The target is an AlpA family phage regulatory protein from Paracoccaceae, or possibly one domain of it. Its site combines a helical face with neighboring strands and loops, and the binder is an antibody Fv.

Target sequence: MGENPTFLNTEQVLKIIGIDFNTLWRWRKAGTFPTPIRISRKTLRWREDEILAWMESHRVQEGAAR

Starting binder: VH: EVQLQQSGAELVRPGASVKLSCTASGFTIRRHYMHWVKQRPEQGLEWIGRISISRGKIRYAPKFQDKATITADTSSNTAYLQLSSLTSEDTAVYYCTRGMPISPHTLEYWGQGTTLTVSS VL: DIQMTQTTSSLSASLGDRVTISCRASQDIFNYLNWYQQKPDGTVKLLIYYASRLHSGVPSRFSGSGSGTDYSLTISNLEQEDIATYFCQQSFFNHPTFGGGTKLEIK

This is the structural model for those sequences.
């Protein structure tokens, strides 16, 4: 068995990304955001590695020397 | 366009080390997961490991923990795979790949492969 | 490690056929199932991710389906350029694993 990923709930995702629920919903609908796993009717889980990778792929380069 | 250009074929002796390179264009490797995959005709495809440069994290498959070293140089936009203590089992084609932004263990783009032959 | 099984190692079909390639995981992978095409020259491309999502630029004659442990790749209206080996891969666990591949030939 491979090592299991770390999961976040929706509230944690909103907090990490700094957006509201309606924005998250639009990004999900557009297919430009990681897909959650639905474990029940009201319960979604998100992979932490996907959320963090998604954020990093959208990092703005603003002339920083590094 | 996204491209991954790998270094040329290598012929090396058992016991030596080799360092394979993968230079990216059309994106910066700092922003993505970069993976390495081994392919032998009889053994299929095997994931070696990946590097997340921005997070400073490297993960290897257990089989490759003592065989492979993955590094990267963001100034040249190049990822590296070093293989040590080479044996005939290391004779294979090695691919570098870029993880998909929304699914970082999905291997979105692949280099052309580098053939490594370990022969006495 | 999660074993990915493609029981059919090679498959022959005629141009225009519909072909289905199967892949089974040793446990649930929650639709984290990807399909790759490797041409005879060694070129590898992502076709399908998340079981059924078509990667950008991939012809619509390719489709993926399945859930749980059982997944399939379907190629409709088979074309000459589809001569390749097809690999499934689970990407749910932190140690991704591949099926053994299915070689597709045109007769």
């Amino acid at each position: 068995m491979g090592e299991n990923p770390t999961f976040l709930n929706t509230e944690q995702v909103l907090k990490i990304i700094g957006i509201d629920f309606n924005t998250l919903w639009r990004w999900r609908k557009a297919g430009t955001f990681p897909t959650p796993i639905r474990i029940s009717r009201k319960t979604l889980r998100w992979r932490e590695d996907e959320i963090l990778a998604w954020m990093e792929s959208h990092r703005v380069q603003e002339g920083a020397a590094r | 366009e996204v491209q991954l250009q790998q270094s040329g074929a290598e012929l090396v002796r058992p016991g030596a080390s080799v360092k394979l390179s993968c230079t990216a264009s059309g994106f910066t490797i700092r922003r993505h997961y970069m993976h390495w995959v081994k392919q032998r005709p009889e053994q299929g495809l095997e994931w070696i490991g990946r590097i997340s440069i921005s997070r400073g994290k490297i993960r290897y498959a257990p089989k490759f923990q003592d065989k492979a070293t993955i590094t990267a140089d963001t100034s040249s936009n190049t990822a590296y795979l070093q293989l040590s203590s080479l044996t005939s089992e290391d004779t294979a084609v090695y691919y570098c790949t870029r993880g998909m932004p929304i699914s970082p263990h999905t291997l979105e783009y692949w280099g052309q492969g580098t053939t490594l032959t370990v022969s006495s | 490690d999660i074993q990915m099984t493609q029981t059919t190692s090679s498959l022959s079909a005629s141009l225009g056929d519909r072909v289905t390639i199967s892949c089974r995981a040793s446990q649930d992978i929650f639709n984290y199932l990807n399909w790759y095409q490797q041409k005879p020259d060694g070129t590898v491309k992502l076709l399908i991710y998340y079981a059924s999502r078509l990667h950008s630029g991939v012809p619509s004659r390719f489709s993926g389906s399945g859930s749980g442990t059982d997944y399939s790749l379907t190629i409709s209206n088979l074309e000459q350029e589809d001569i390749a080996t097809y690999f499934c891969q689970q990407s749910f666990f932190n140690h991704p694993t591949f099926g053994g591949g299915t070689k597709l030939e045109i007769k």

Numbering runs sequentially along each chain. All structures and binding effects described here come from prediction, not measurement.

The first candidate is heavy-chain Y33F/H105Y. Tyr33 rests against target Ala53, while His105 grazes target Arg47 and Asp49. The pair makes for a worse predicted binder. No reliable binding geometry emerges, and neither mutation can be blamed alone.

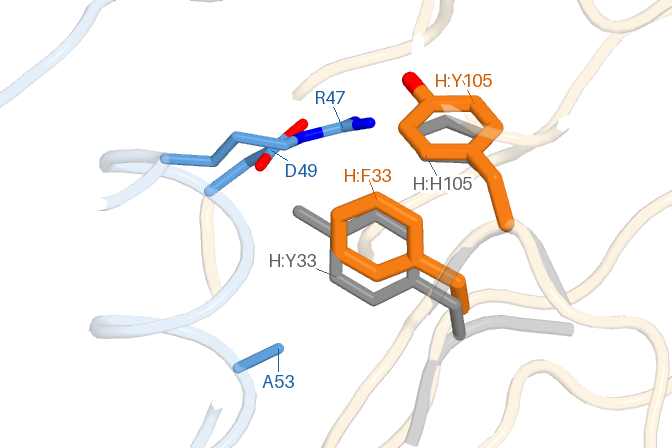
Heavy-chain Y33F/H105Y near target Arg47, Asp49 and Ala53, with old side chains gray, new ones orange and target residues blue. Here and below, any dashes link polar atoms that lie close in one sampled model; the description keeps to bonds found in a majority of the models.

Heavy-chain P104Y/H105Y changes the same histidine along with Pro104, which lies against target Glu50 and Ala53. The prediction is a loss in affinity. The placement is again uncertain, leaving no contacts to explain it.

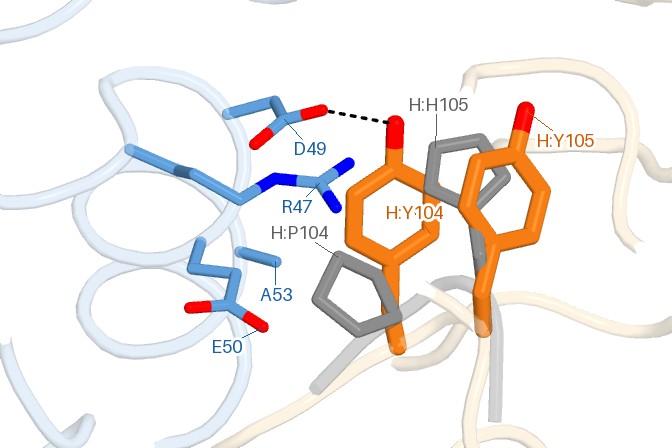
Heavy-chain P104Y/H105Y with target Arg47, Asp49, Glu50 and Ala53.

Heavy-chain P104Y next replaces that proline alone. The variant is predicted to roughly keep its affinity. Tyr104 retains both contacts and hydrogen-bonds to target Asp49, but light-chain contacts with target Glu3 and Asn4 lapse, perhaps cancelling the benefit. The starting design remains the current lead.

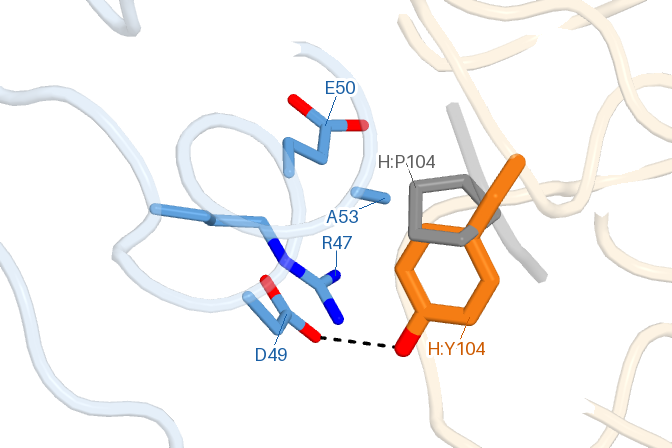
Heavy-chain P104Y with target Arg47, Asp49, Glu50 and Ala53.

Heavy-chain R30Y comes with light-chain F92I. Arg30 sits near the like charge of target Arg59; Phe92 meets target Pro5, Phe7 and Ile37, and its backbone hydrogen-bonds to target Arg47. Under these mutations, predicted binding is worse. The complex cannot be modelled dependably, though losing the ring may outweigh any relief of repulsion.

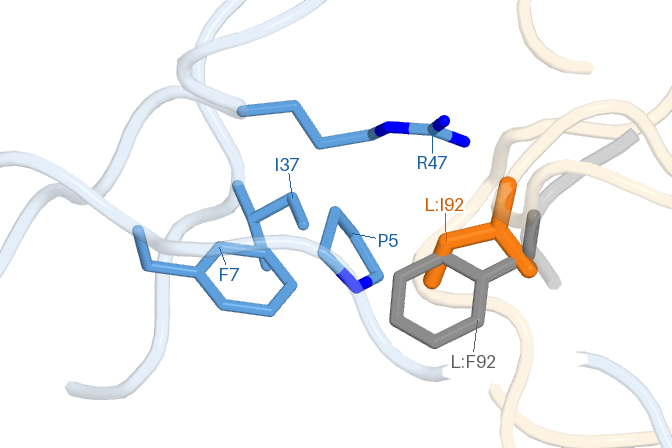
Light-chain F92I with target Pro5, Phe7, Ile37 and Arg47.

In light-chain Y32S/P96L, Tyr32 starts against target Ile37, Arg47 and Glu50, hydrogen-bonding to the last, while Pro96 has no lasting target contact. The variant is expected to associate more readily and becomes the current lead. Ser32 only brushes target Ile37 and Leu96 makes no steady contact, but heavy-chain His105 now hydrogen-bonds to target Asp49. The interface may have resettled, although neither mutation's share is known.

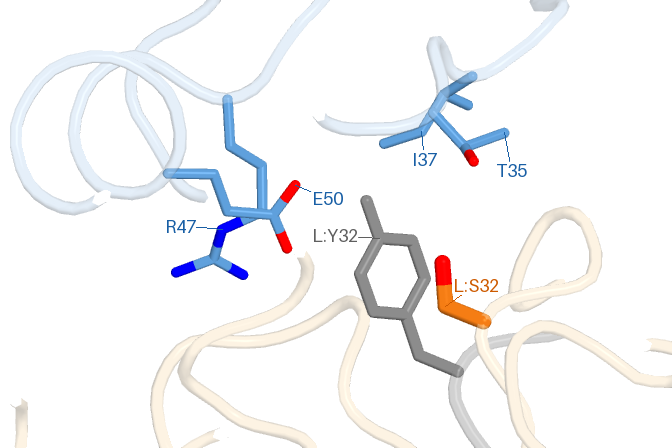
Light-chain Y32S with target Thr35, Ile37, Arg47 and Glu50.

Heavy-chain S103D is paired with light-chain R53F. Ser103 skims target Glu50, and Arg53 hydrogen-bonds to target Thr35. With both mutations, the modelled complex is far less stable. No trustworthy arrangement is found; an acid beside Glu50 and a lost hydrogen bond are both plausible costs.

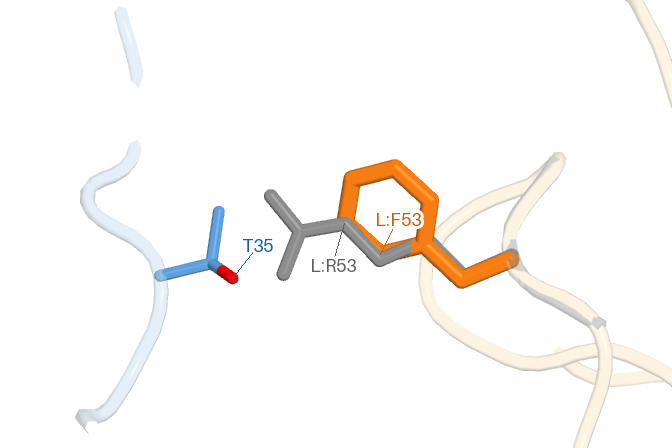
Light-chain R53F, overlaid on the earlier design's pose, with target Thr35.

Light-chain S91A/F92Y alters two residues whose backbones hydrogen-bond to target Arg47, with Phe92 also touching target Phe7 and Ile37. Predicted binding is essentially unchanged, and the current lead stands. Ala91 loses its bond, while Tyr92 preserves the phenylalanine's contacts, suggesting that either ring serves.

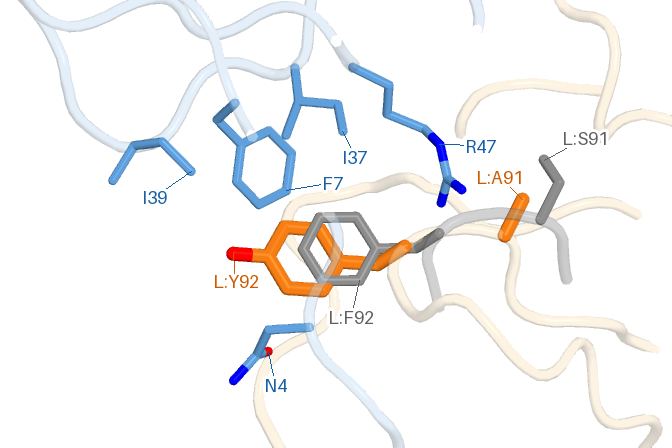
Light-chain S91A/F92Y with target Asn4, Phe7, Ile37, Ile39 and Arg47.

Heavy-chain P104N/H105K replaces the proline against target Glu50 and Ala53 and the histidine bonded to target Asp49. The calculation gives a large loss in affinity. The binder has no dependable placement, so the cause is unclear, but positive charge offered to this acidic patch is apparently not enough.

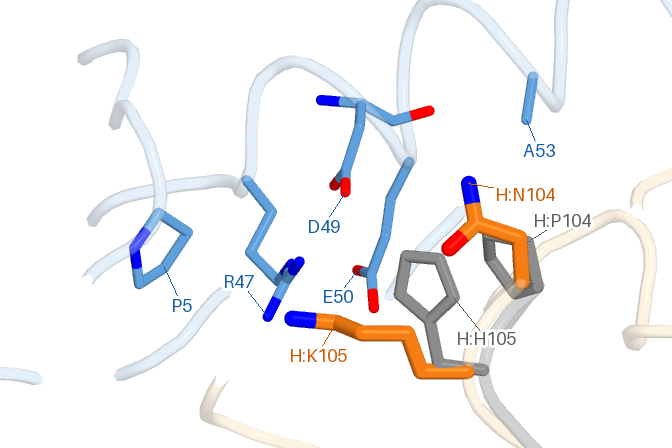
Heavy-chain P104N/H105K, overlaid on the earlier design's pose, with target Pro5, Arg47, Asp49, Glu50 and Ala53.

Heavy-chain H105Y now changes only the histidine bonded to target Asp49. The variant loses predicted affinity and is set aside. Tyr105 leans on target Arg47 without engaging Asp49, and the missing hydrogen bond is the likely cost in this loop.

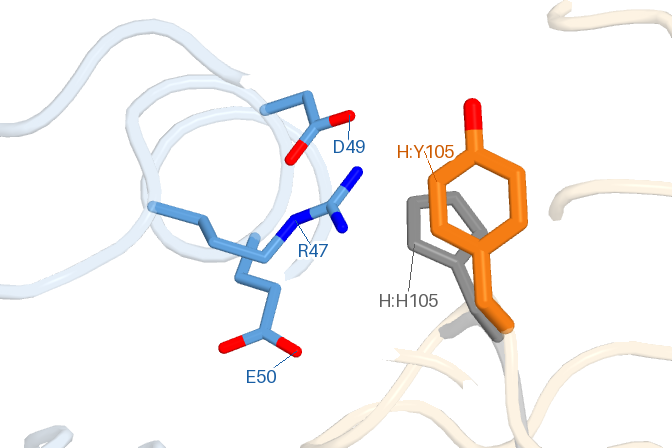
Heavy-chain H105Y with target Arg47, Asp49 and Glu50.

Heavy-chain I102T/P104Y changes Ile102, which touches target Thr32 and Phe33, and the proline over target Glu50 and Ala53. Computed binding is better, and this candidate becomes the current lead. Thr102 keeps Phe33 and forms a backbone-to-backbone hydrogen bond with target Thr35. Tyr104 retains the proline's contacts, bonds through its backbone to Glu50, and reaches the backbone of target Trp54 with its hydroxyl. These polar anchors may seat the loop more firmly. P104Y alone was neutral in an earlier background, so the credit stays with the pair.

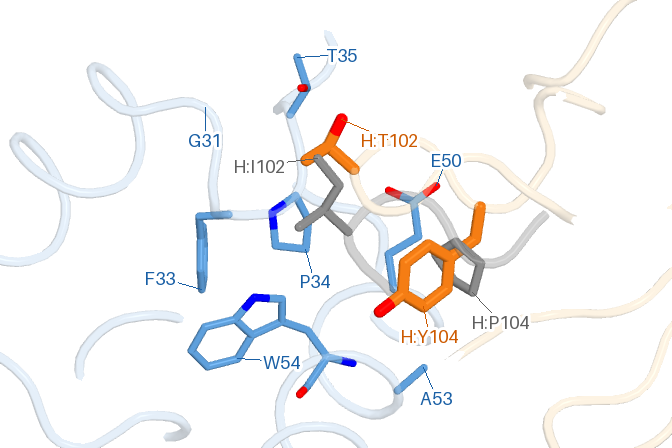
Heavy-chain I102T/P104Y with target Gly31, Phe33, Pro34, Thr35, Glu50, Ala53 and Trp54.

Heavy-chain Y104W enlarges the ring that meets target Glu50, Ala53 and Trp54. The variant is predicted to associate about as readily as the current lead, which stays. Tryptophan trades the hydrogen bond to Trp54 for packing against it, apparently an even exchange.

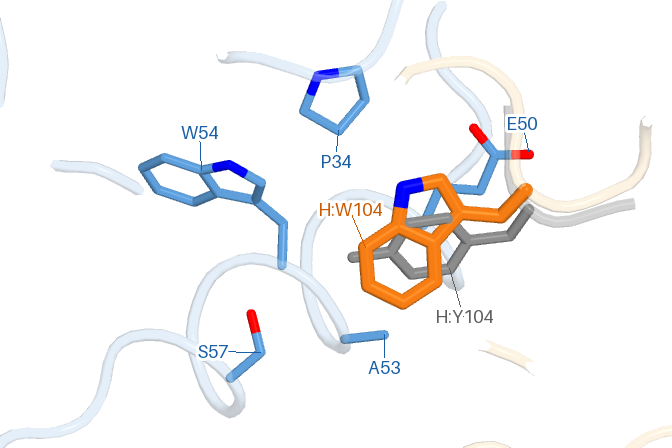
Heavy-chain Y104W with target Pro34, Glu50, Ala53, Trp54 and Ser57.

The next candidate is heavy-chain H105Y, where His105 now hydrogen-bonds to both target Arg47 and Asp49. With this mutation, the complex is predicted to be far more stable, giving a new current lead. Tyr105 lies against both residues and hydrogen-bonds to Asp49, which also gains bonds from heavy-chain Tyr33. The same mutation hurt before I102T/P104Y was present, so that pair probably positions the loop to let tyrosine reach the carboxylate.

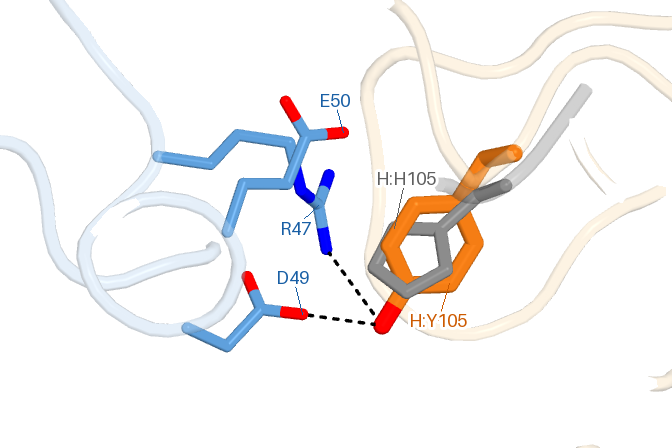
Heavy-chain H105Y with target Arg47, Asp49 and Glu50.

Heavy-chain S103D is combined with light-chain S91Y; the two serines make only glancing contact with target Glu50 and Arg47, respectively. The combination makes for a much worse predicted binder. Asp103 hydrogen-bonds to target Thr35 and the Tyr91 backbone to Arg47, but heavy-chain Arg31 and Ser54 lose contacts along target Glu56 to His58. Repulsion from Glu50 would fit both S103D candidates, though neither isolates it.

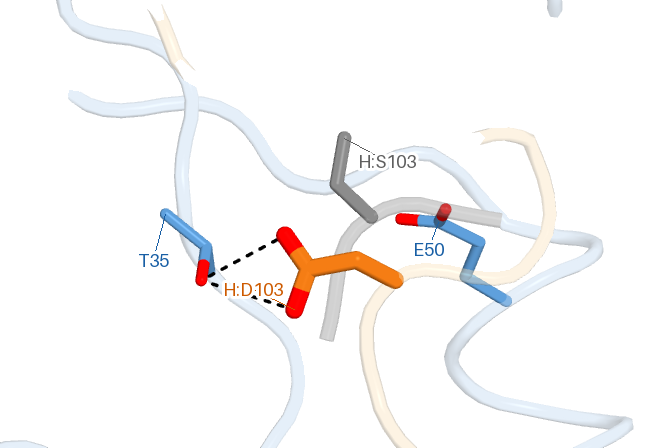
Heavy-chain S103D with target Thr35 and Glu50.

Light-chain F92V shrinks the side chain spanning target Phe7, Ile37 and Ile39. The predicted result is a steep loss in affinity. Val92 keeps the backbone bond to target Arg47 but, of the hydrophobic trio, reaches only Ile37. This patch seems to need a broad ring, consistent with the earlier tyrosine and isoleucine candidates.

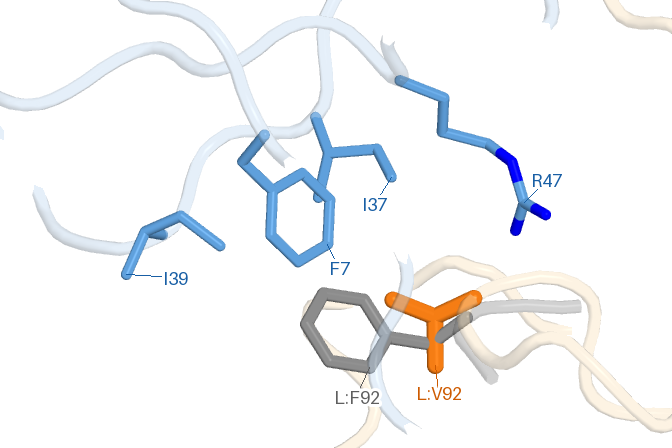
Light-chain F92V with target Phe7, Ile37, Ile39 and Arg47.

Heavy-chain R30T accompanies light-chain H95Y. Arg30 just reaches target Glu56 and Ser57, and His95 grazes target Glu3. The variant keeps about the same predicted affinity and is not carried forward. Thr30 brushes Ser57 and Tyr95 settles against target Gly2 and Glu3, peripheral contacts that probably add little.

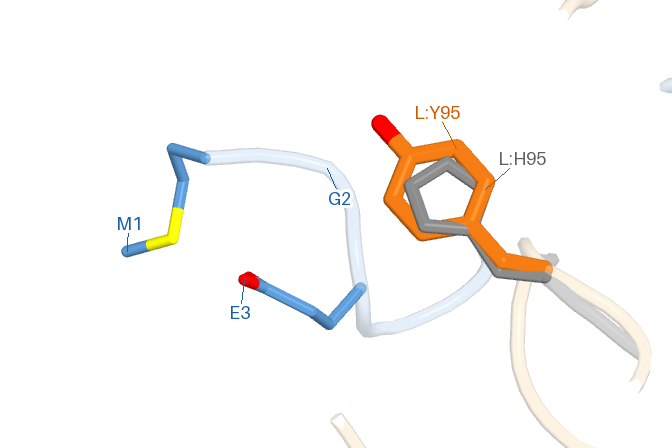
Light-chain H95Y with target Met1, Gly2 and Glu3.

The best design overall carries light-chain Y32S/P96L and heavy-chain I102T/P104Y/H105Y. It is predicted to bind far better than the start, through a confidently modelled interface.

Final binder: VH: EVQLQQSGAELVRPGASVKLSCTASGFTIRRHYMHWVKQRPEQGLEWIGRISISRGKIRYAPKFQDKATITADTSSNTAYLQLSSLTSEDTAVYYCTRGMPTSYYTLEYWGQGTTLTVSS VL: DIQMTQTTSSLSASLGDRVTISCRASQDIFNSLNWYQQKPDGTVKLLIYYASRLHSGVPSRFSGSGSGTDYSLTISNLEQEDIATYFCQQSFFNHLTFGGGTKLEIK

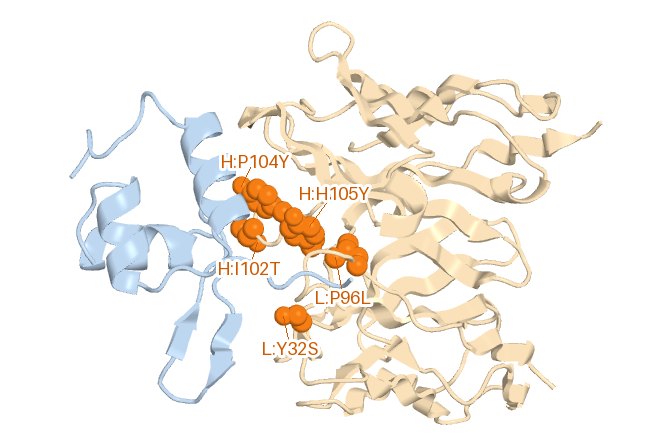
The final complex, with the target pale blue, the binder pale orange and mutated side chains as orange spheres.

The predictions favor an aromatic ring at light-chain 92 over target Phe7, Ile37 and Ile39. In the heavy chain, they favor Thr102 with its backbone paired to target Thr35, tyrosine or tryptophan at 104 over target Glu50 and Ala53, and, with that loop in place, Tyr105 across target Arg47 and Asp49. Heavy-chain Tyr33 and Arg50 complete the polar network around Asp49, while heavy-chain Arg31, Ser54 and Arg55 line the target helix and light-chain Asn94 holds the target's N-terminal loop.

They disfavor a small aliphatic residue at light-chain 92 and heavy-chain Tyr105 without its supporting neighbors. Less certainly, since these appear only in pairs of mutations, they warn against aspartate at heavy-chain 103 and the heavy-chain Asn104/Lys105 combination.